An arginine on a helix of the target sits in the middle of this binding site, with a hydrophobic patch and more positively charged side chains nearby. The target is an F-box domain-containing protein from Friedmanniomyces endolithicus, and the binder is a helical minibinder of 63 residues.

Target sequence: MIPSGSHQTRLAVAPSPRSPTTTTPDPTAATREVRPIRRSFLLDIPPELRNLIYEAVLASTGGAQFSANFHRKDLCFASALPRTNKQVRWEFSTAALSIADIHTIAPHFSFRHIVAFLNRLQDVDLRTLPTLKLPAQRRVVIELIPIGPLAPLFLDRWARRAAHPTKKGTEVNFEYRLPEGYVEDGAQWQRRYEWERQMTRMTPGRAREEFGRILEALRKGSTES

Starting design: MKFKKEGFSAQELIEYGFKKYDPDFFEEFLLYLEEKTGEDMNEVDDEVFVEAMEEFVEMKEKE

The predicted pose of the binder on its target:
């Protein structure tokens, strides 16, 4: 049997009273919400498993880095994963801040962008999903680029900030490296006296120890032939 | 020269200055900046850094 024309009375009601603004309480409108065509299947996985994936990706791709450009505040990753979705980007970046080595450069012994990075660290960003394992200490790897006249005062101010007892980043362990293949000439080698003299003017303590670790990294680079 | 008007960043002034000025100039500038602002050179905002460098250069040119 064919349904009667009683369905046409429903058609008359549908065209007249339906404006987009009046259909808000419609149950089918709630179920009709169209998700974006391109969905991240990753977000269908429990957060504990997502964190394991992030840890594995960070480990296999060498962690994170940030630019020496003061105005570029975002972490950069070799993985494309954080570019797929805003939530994944946030979760992945938070995981990187919690568990990954973070790399940057210090051109001309300017550390301003590193201090800006440390000042942007939030307690919430450091306390990620409950299932993330926190490292014993966070590591920031700084590639020193000692181009041009080296100002000992730049190193002094950085060492004081890096070892500051109460400013953000007290949990960070800084590691200093020189670029691969760096060779310092003999004239710049003598400037090490000026740096060592600057260090001896510092009160013994954590800042002086940090300054000494920078000098040791520079010394190791200069002894290669 | 009007570094702020020309759109220089603090990092650009550090890199440019190392090519043009000796390290003693930069150490004097950093002390000037810290006295003027009461802030560590690494904490000072970029615009304040640039304005301070502009003032410092002008002051040194008058000497």

Every structure here, and every verdict on whether a mutation helps, hurts or preserves binding, is computed rather than measured.

## Round 1

What does L13I+D46E do to the starting design?

Result: Predicted binding is reduced. In the binder's third helix, Asp46 lies against target Phe70 and forms a salt bridge with the central arginine, Arg112. The longer Glu46 meets target Phe41 instead, and the binder shifts, losing contacts made by its Phe18, Pro23 and Phe49. Position 13, in the first helix, has no stable contact before or after. This round cannot tell which mutation is responsible.

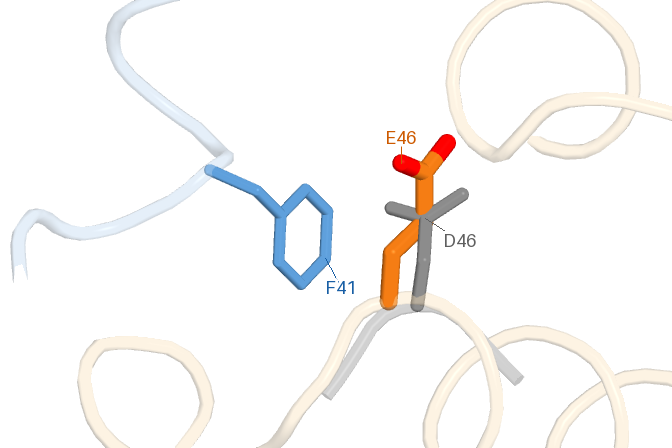
D46E near target Phe41, with the old binder laid onto the new pose, the old side chain gray, the new one orange and the target blue. The close-ups each come from a single predicted structure, whose polar contacts are dashed; the description keeps to bonds found in a majority of the models.

## Round 2

How does Q11L+D46E fare?

Result: Predicted binding is essentially unchanged, so the starting design remains the current lead. In the first helix, Gln11's hydrogen bond to target Ser110 gives way to nonpolar contact between Leu11 and target Ala68 and Pro107, possibly an even trade. This time Glu46 keeps both of the aspartate's partners.

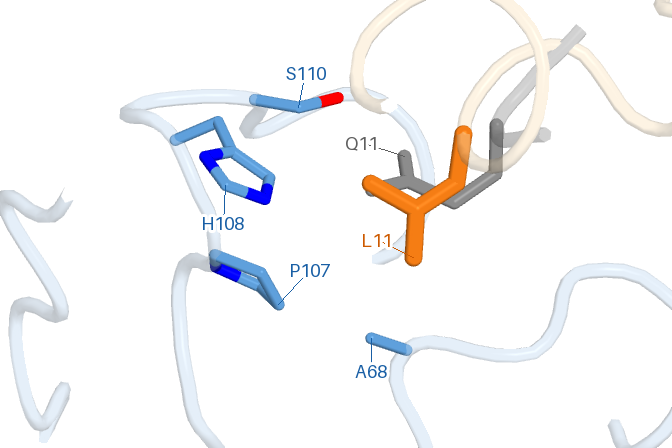
Q11L with target Ala68, Pro107, His108 and Ser110.

## Round 3

What happens with L30P, in the second helix?

Result: The variant ranks worse. Leu30 rests on the target's hydrophobic patch, Leu153 and Phe154, whereas Pro30 finds no lasting contact and the binder docks differently. Proline lacks the backbone NH that a helix uses for hydrogen bonding, so it may distort the helix as well as uncover the patch.

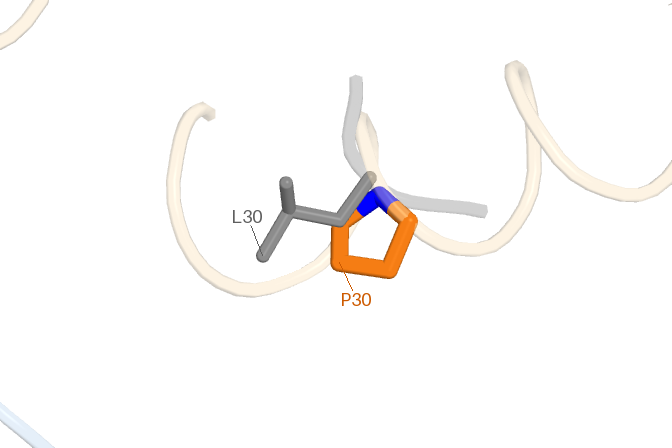
L30P, with the old binder laid onto the new pose and no target residue near enough to draw.

## Round 4

What is the effect of E43F+D45E, in the loop between the second and third helices?

Result: Predicted affinity falls sharply. Glu43 makes a hydrogen bond to target Asn119 and salt bridges to target Arg161 and Lys167, while Asp45 only grazes target Arg112. The variant cannot be placed reliably on the target. Phenylalanine can supply none of those polar bonds, which makes it the likelier cause, though it is not tested alone.

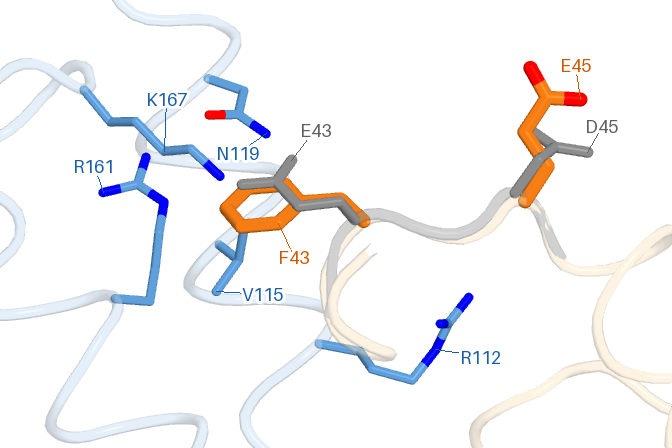
E43F+D45E laid onto the earlier pose, with target Arg112, Asn119, Arg161 and Lys167.

## Round 5

How does the design respond to E15M+M41L?

Result: It is predicted to bind far more weakly. In the current lead, Glu15 of the first helix touches target His108. Met41, in the loop, lies against target Phe154 and Arg157 while its backbone hydrogen-bonds to target Arg112. No dependable arrangement emerges for the variant, so the contacts cannot show which mutation does the damage.

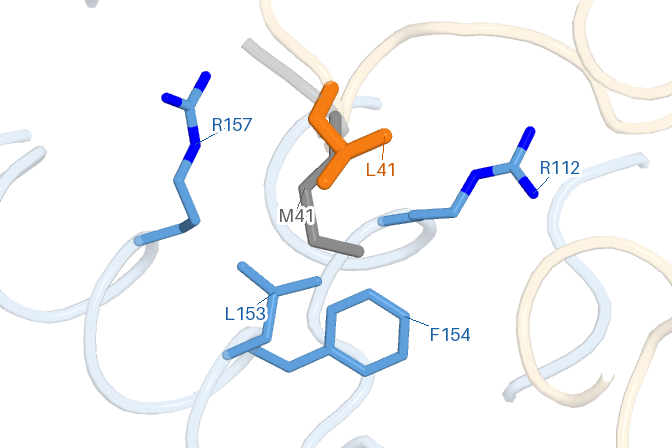
M41L with target Arg112, Leu153, Phe154 and Arg157.

## Round 6

What does D46Q do on its own?

Result: The variant is far inferior by the score, and its position on the target becomes uncertain. Glutamine is about the size of glutamate but neutral, so it cannot reproduce Asp46's salt bridge to target Arg112. Since glutamate is tolerated in round 2, charge appears to matter more here than length.

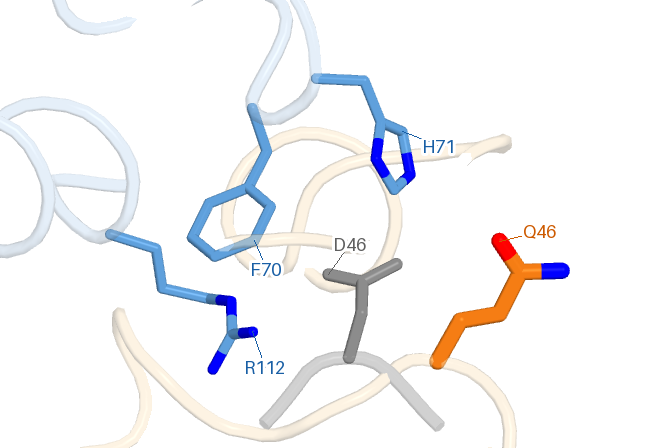
D46Q laid onto the earlier pose, with target Phe70, His71 and Arg112.

## Round 7

Where does P23M+E43H rank?

Result: It ranks far worse, with no convincing binding mode. Pro23, in the second helix, sits against target Pro149 in the current lead. Histidine is mostly uncharged at neutral pH and probably a poor substitute for Glu43 beside target Arg161 and Lys167, but losing the proline could also contribute.

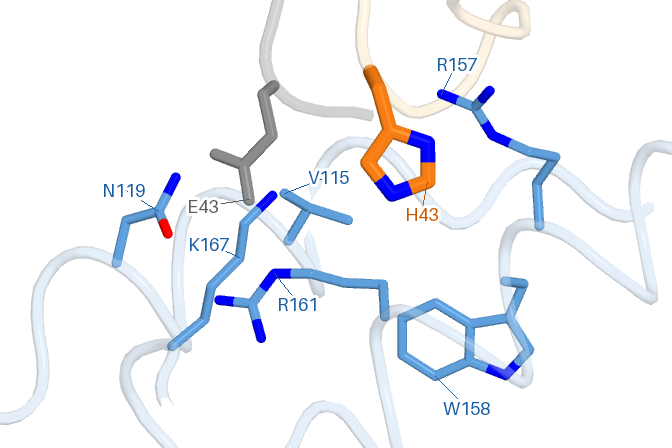
E43H with target Val115, Asn119, Arg161 and Lys167.

## Round 8

What comes of S9D, just before the first helix?

Result: Predicted affinity holds about level, and the mutation is not kept. Ser9 has no persistent partner, while Asp9 reaches target Phe70. A carboxylate probably gains little from touching an aromatic ring.

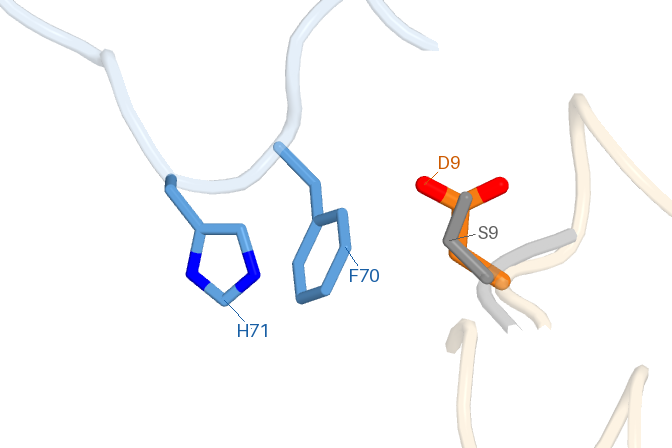
S9D beside target Phe70 and His71.

## Round 9

How does E43Y compare with the current lead?

Result: Predicted binding is greatly reduced, and the binder has no trustworthy placement. Tyrosine can form hydrogen bonds but cannot replace Glu43's salt bridges to target Arg161 and Lys167. This lone mutation agrees with rounds 4 and 7, suggesting that the spot needs a negative charge, accommodates rings poorly, or both.

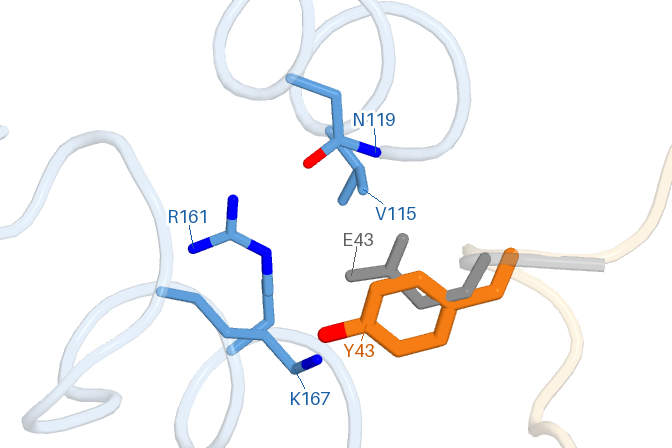
E43Y with target Val115, Asn119, Arg161 and Lys167.

## Round 10

What does F18W bring to the first helix?

Result: It ranks about the same and is set aside. Phe18 touches target His108, Pro149 and Ala151. The larger Trp18 exchanges Ala151 for target Gly148 and Leu150, and binder Pro23 also reaches Leu150. Covering more of this target loop brings no evident benefit.

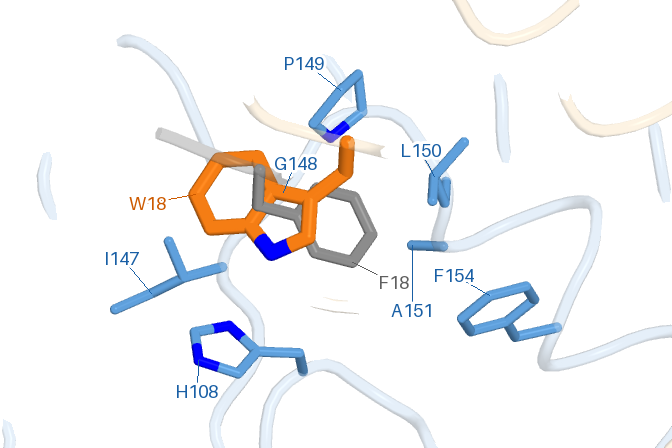
F18W with target His108, Gly148, Pro149, Leu150 and Ala151.

## Round 11

What happens with F26M, in the second helix?

Result: Predicted binding is improved, and this variant becomes the current lead. Met26 rests on target Phe154, just as Phe26 does. Binder Leu30 gains contact with target Arg157, and binder Asn42 with target Arg112, while Ile14 and Phe18 in the first helix lose some of theirs. Flexible methionine may let the second helix and loop settle better, although the contacts alone do not explain the gain.

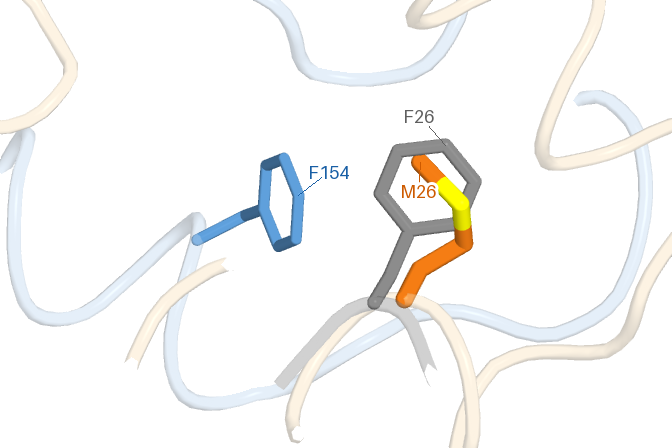
F26M against target Phe154.

## Round 12

With Met26 in place, how does L30W+N42I fare?

Result: Predicted affinity falls. Trp30 keeps target Phe154 but leaves Leu153 and Arg157 for Arg112. In the loop, Ile42 retains the asparagine's contacts with target Arg112 and Val115 and adds Phe111, Trp158 and Arg161. Meanwhile, binder Gln11 loses its hydrogen bond and binder Glu34 its packing against target Arg157. The extra hydrophobic bulk may unsettle the surrounding fit, but neither mutation can be singled out.

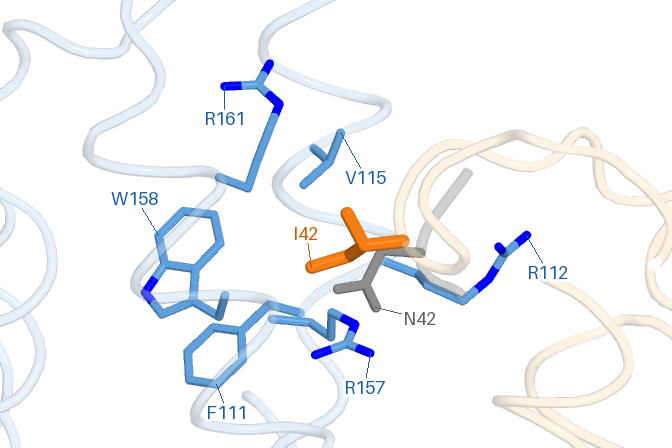
N42I with target Phe111, Arg112, Val115, Trp158 and Arg161.

## Round 13

What does D46E do by itself?

Result: Predicted binding is about unchanged, and Asp46 stays. Glu46 preserves the salt bridge to target Arg112 and adds contact with target Phe70, while binder Ile14 and Asn42 lose some packing. Either acid seems to serve, which suggests that the loss in round 1 involves L13I, alone or in combination.

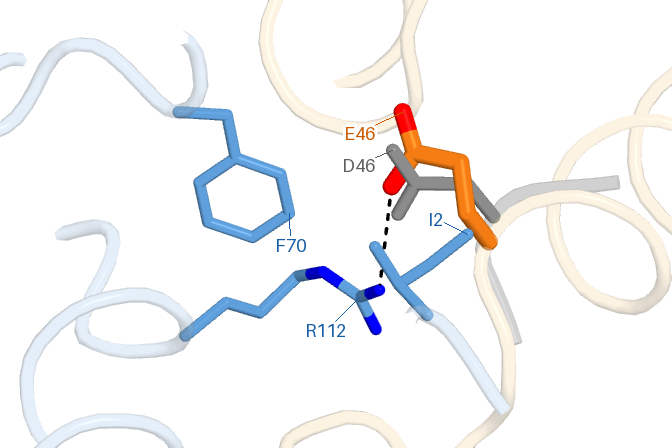
D46E with target Ile2, Phe70 and Arg112.

## Round 14

How does I14L, in the first helix, rank?

Result: It roughly ties with the current lead and is not adopted. Ile14 touches target Ser110, whereas Leu14 has no regular partner. Binder Gln11 loses its hydrogen bond, but binder Phe18 and Glu27 reach target Leu150, and binder Asp40 reaches target Arg157. Such gains and losses may cancel.

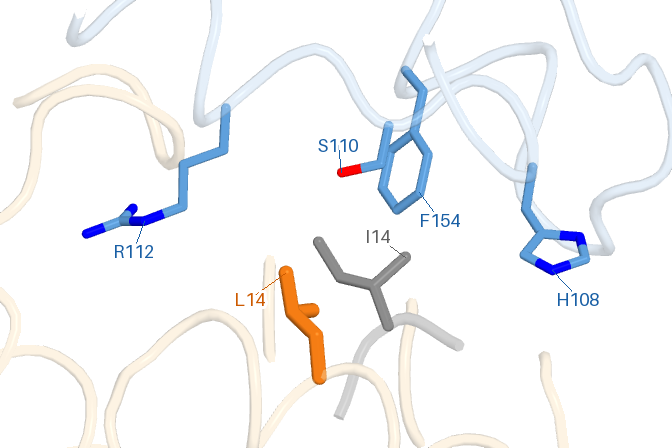
I14L with target His108, Ser110, Arg112 and Phe154.

## Round 15

What follows from M41D, in the loop?

Result: The variant is predicted to bind more weakly. Asp41 keeps the backbone hydrogen bond to target Arg112 and gains a salt bridge to target Arg157. However, both this position and binder Met26 lose touch with target Phe154. The new charge pair apparently does not repay the lost hydrophobic contact.

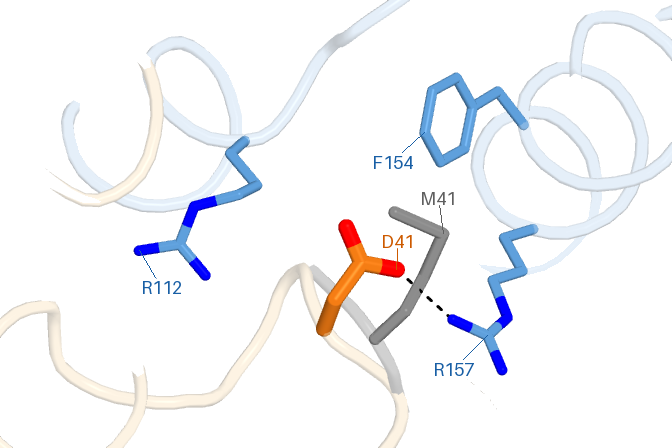
M41D with target Arg112, Phe154 and Arg157.

## Round 16

What is the effect of I14L+M41F?

Result: Predicted affinity rises, and both mutations join F26M in the current lead. Phe41 keeps the backbone bond to target Arg112 and extends methionine's contact with target Phe154 to Leu153 and Arg157. Leu14 only brushes target Ser110 and Arg112, and the first helix rearranges its contacts much as in round 14. Because I14L alone makes little difference, the gain probably comes from Phe41, whose ring suits both the hydrophobic patch and an arginine's long side chain.

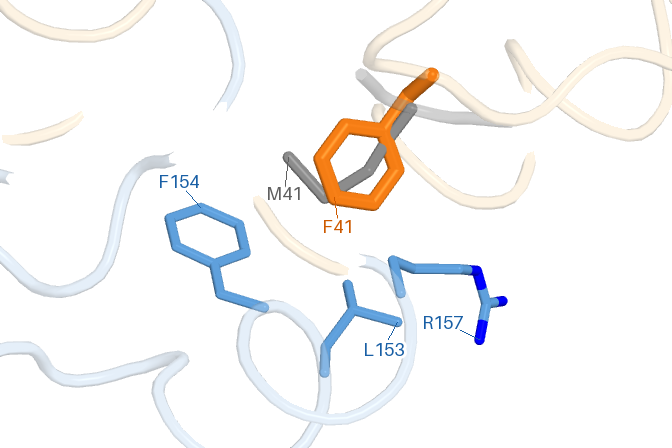
M41F against target Leu153, Phe154 and Arg157.

## Round 17

How does S9E+F18D compare?

Result: It ranks about level, leaving the current lead in place. Position 9 stays free of stable contacts. Phe18 lies on target Pro149, Leu150 and Phe154, while Asp18 holds on to nothing and the binder adopts a different pose. The contacts do not explain why this costs so little.

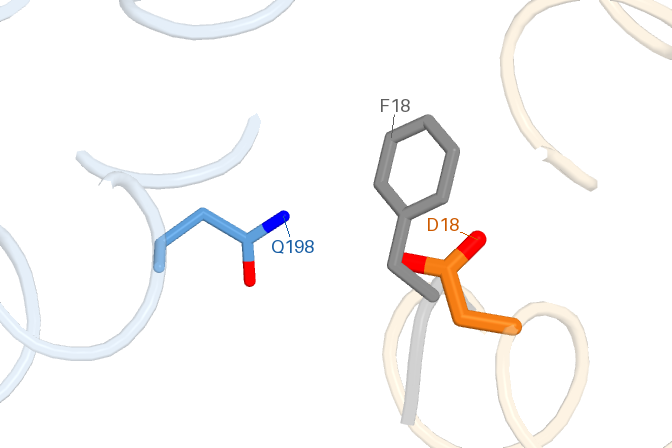
F18D near target Gln198, with the old binder laid onto the new pose.

## Round 18

What does A10G+E47D do?

Result: Predicted binding is essentially unchanged, and neither mutation is kept. Ala10, in the first helix, leans on target Arg112, which glycine hardly reaches without the methyl group. Position 47, in the third helix, has no steady partner as either acid. Binder Glu43 gains a salt bridge to target Lys167 and binder Phe49 meets target Arg112, perhaps compensating.

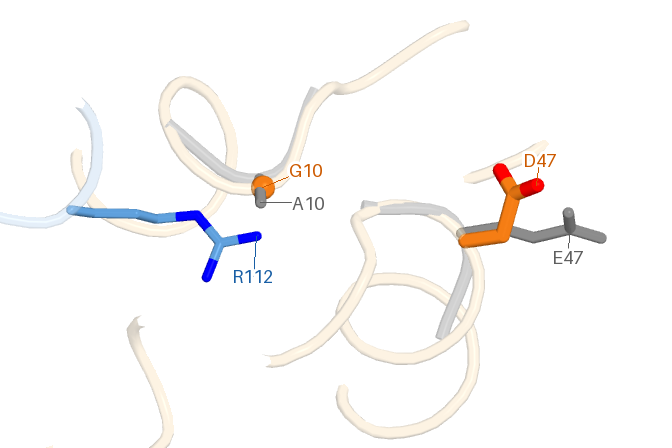
A10G+E47D with target Arg112.

## The best design

The best design is the one from round 16, carrying I14L+F26M+M41F. It ranks far better than the start, and its interface is predicted with confidence.

Final sequence: MKFKKEGFSAQELLEYGFKKYDPDFMEEFLLYLEEKTGEDFNEVDDEVFVEAMEEFVEMKEKE

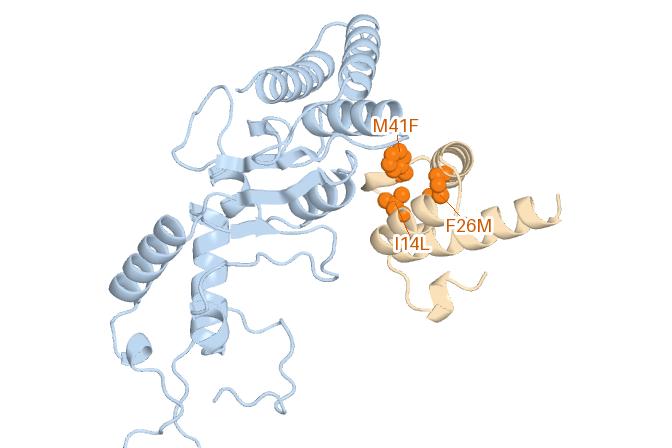
The whole final complex, with the target pale blue, the binder pale orange and the side chains that differ from the start as orange spheres.

## What does this target want from a binder?

The predictions favor well-placed acids around a hydrophobic center, with the binder's loop carrying much of the interface. Binder Glu43 pairs with target Arg161 and Asn119, and binder Glu34 with target Arg157. Target Arg112 is held by the backbone of binder residues 41 and 44 and by an acid at 46, either aspartate or glutamate.

Around target Leu153 and Phe154, the preferred binder side chains are nonpolar: phenylalanine at 41, leucine at 30 and methionine nearby at 26. Binder positions 9, 10, 11, 14 and 18 appear more forgiving.

The predictions argue against a ring in place of the binder's Glu43, a neutral amide at 46, proline at 30 and aspartate at 41. They favor extra hydrophobic contact where it covers the target's Leu153 and Phe154 and leaves the surrounding salt bridges and backbone hydrogen bonds intact.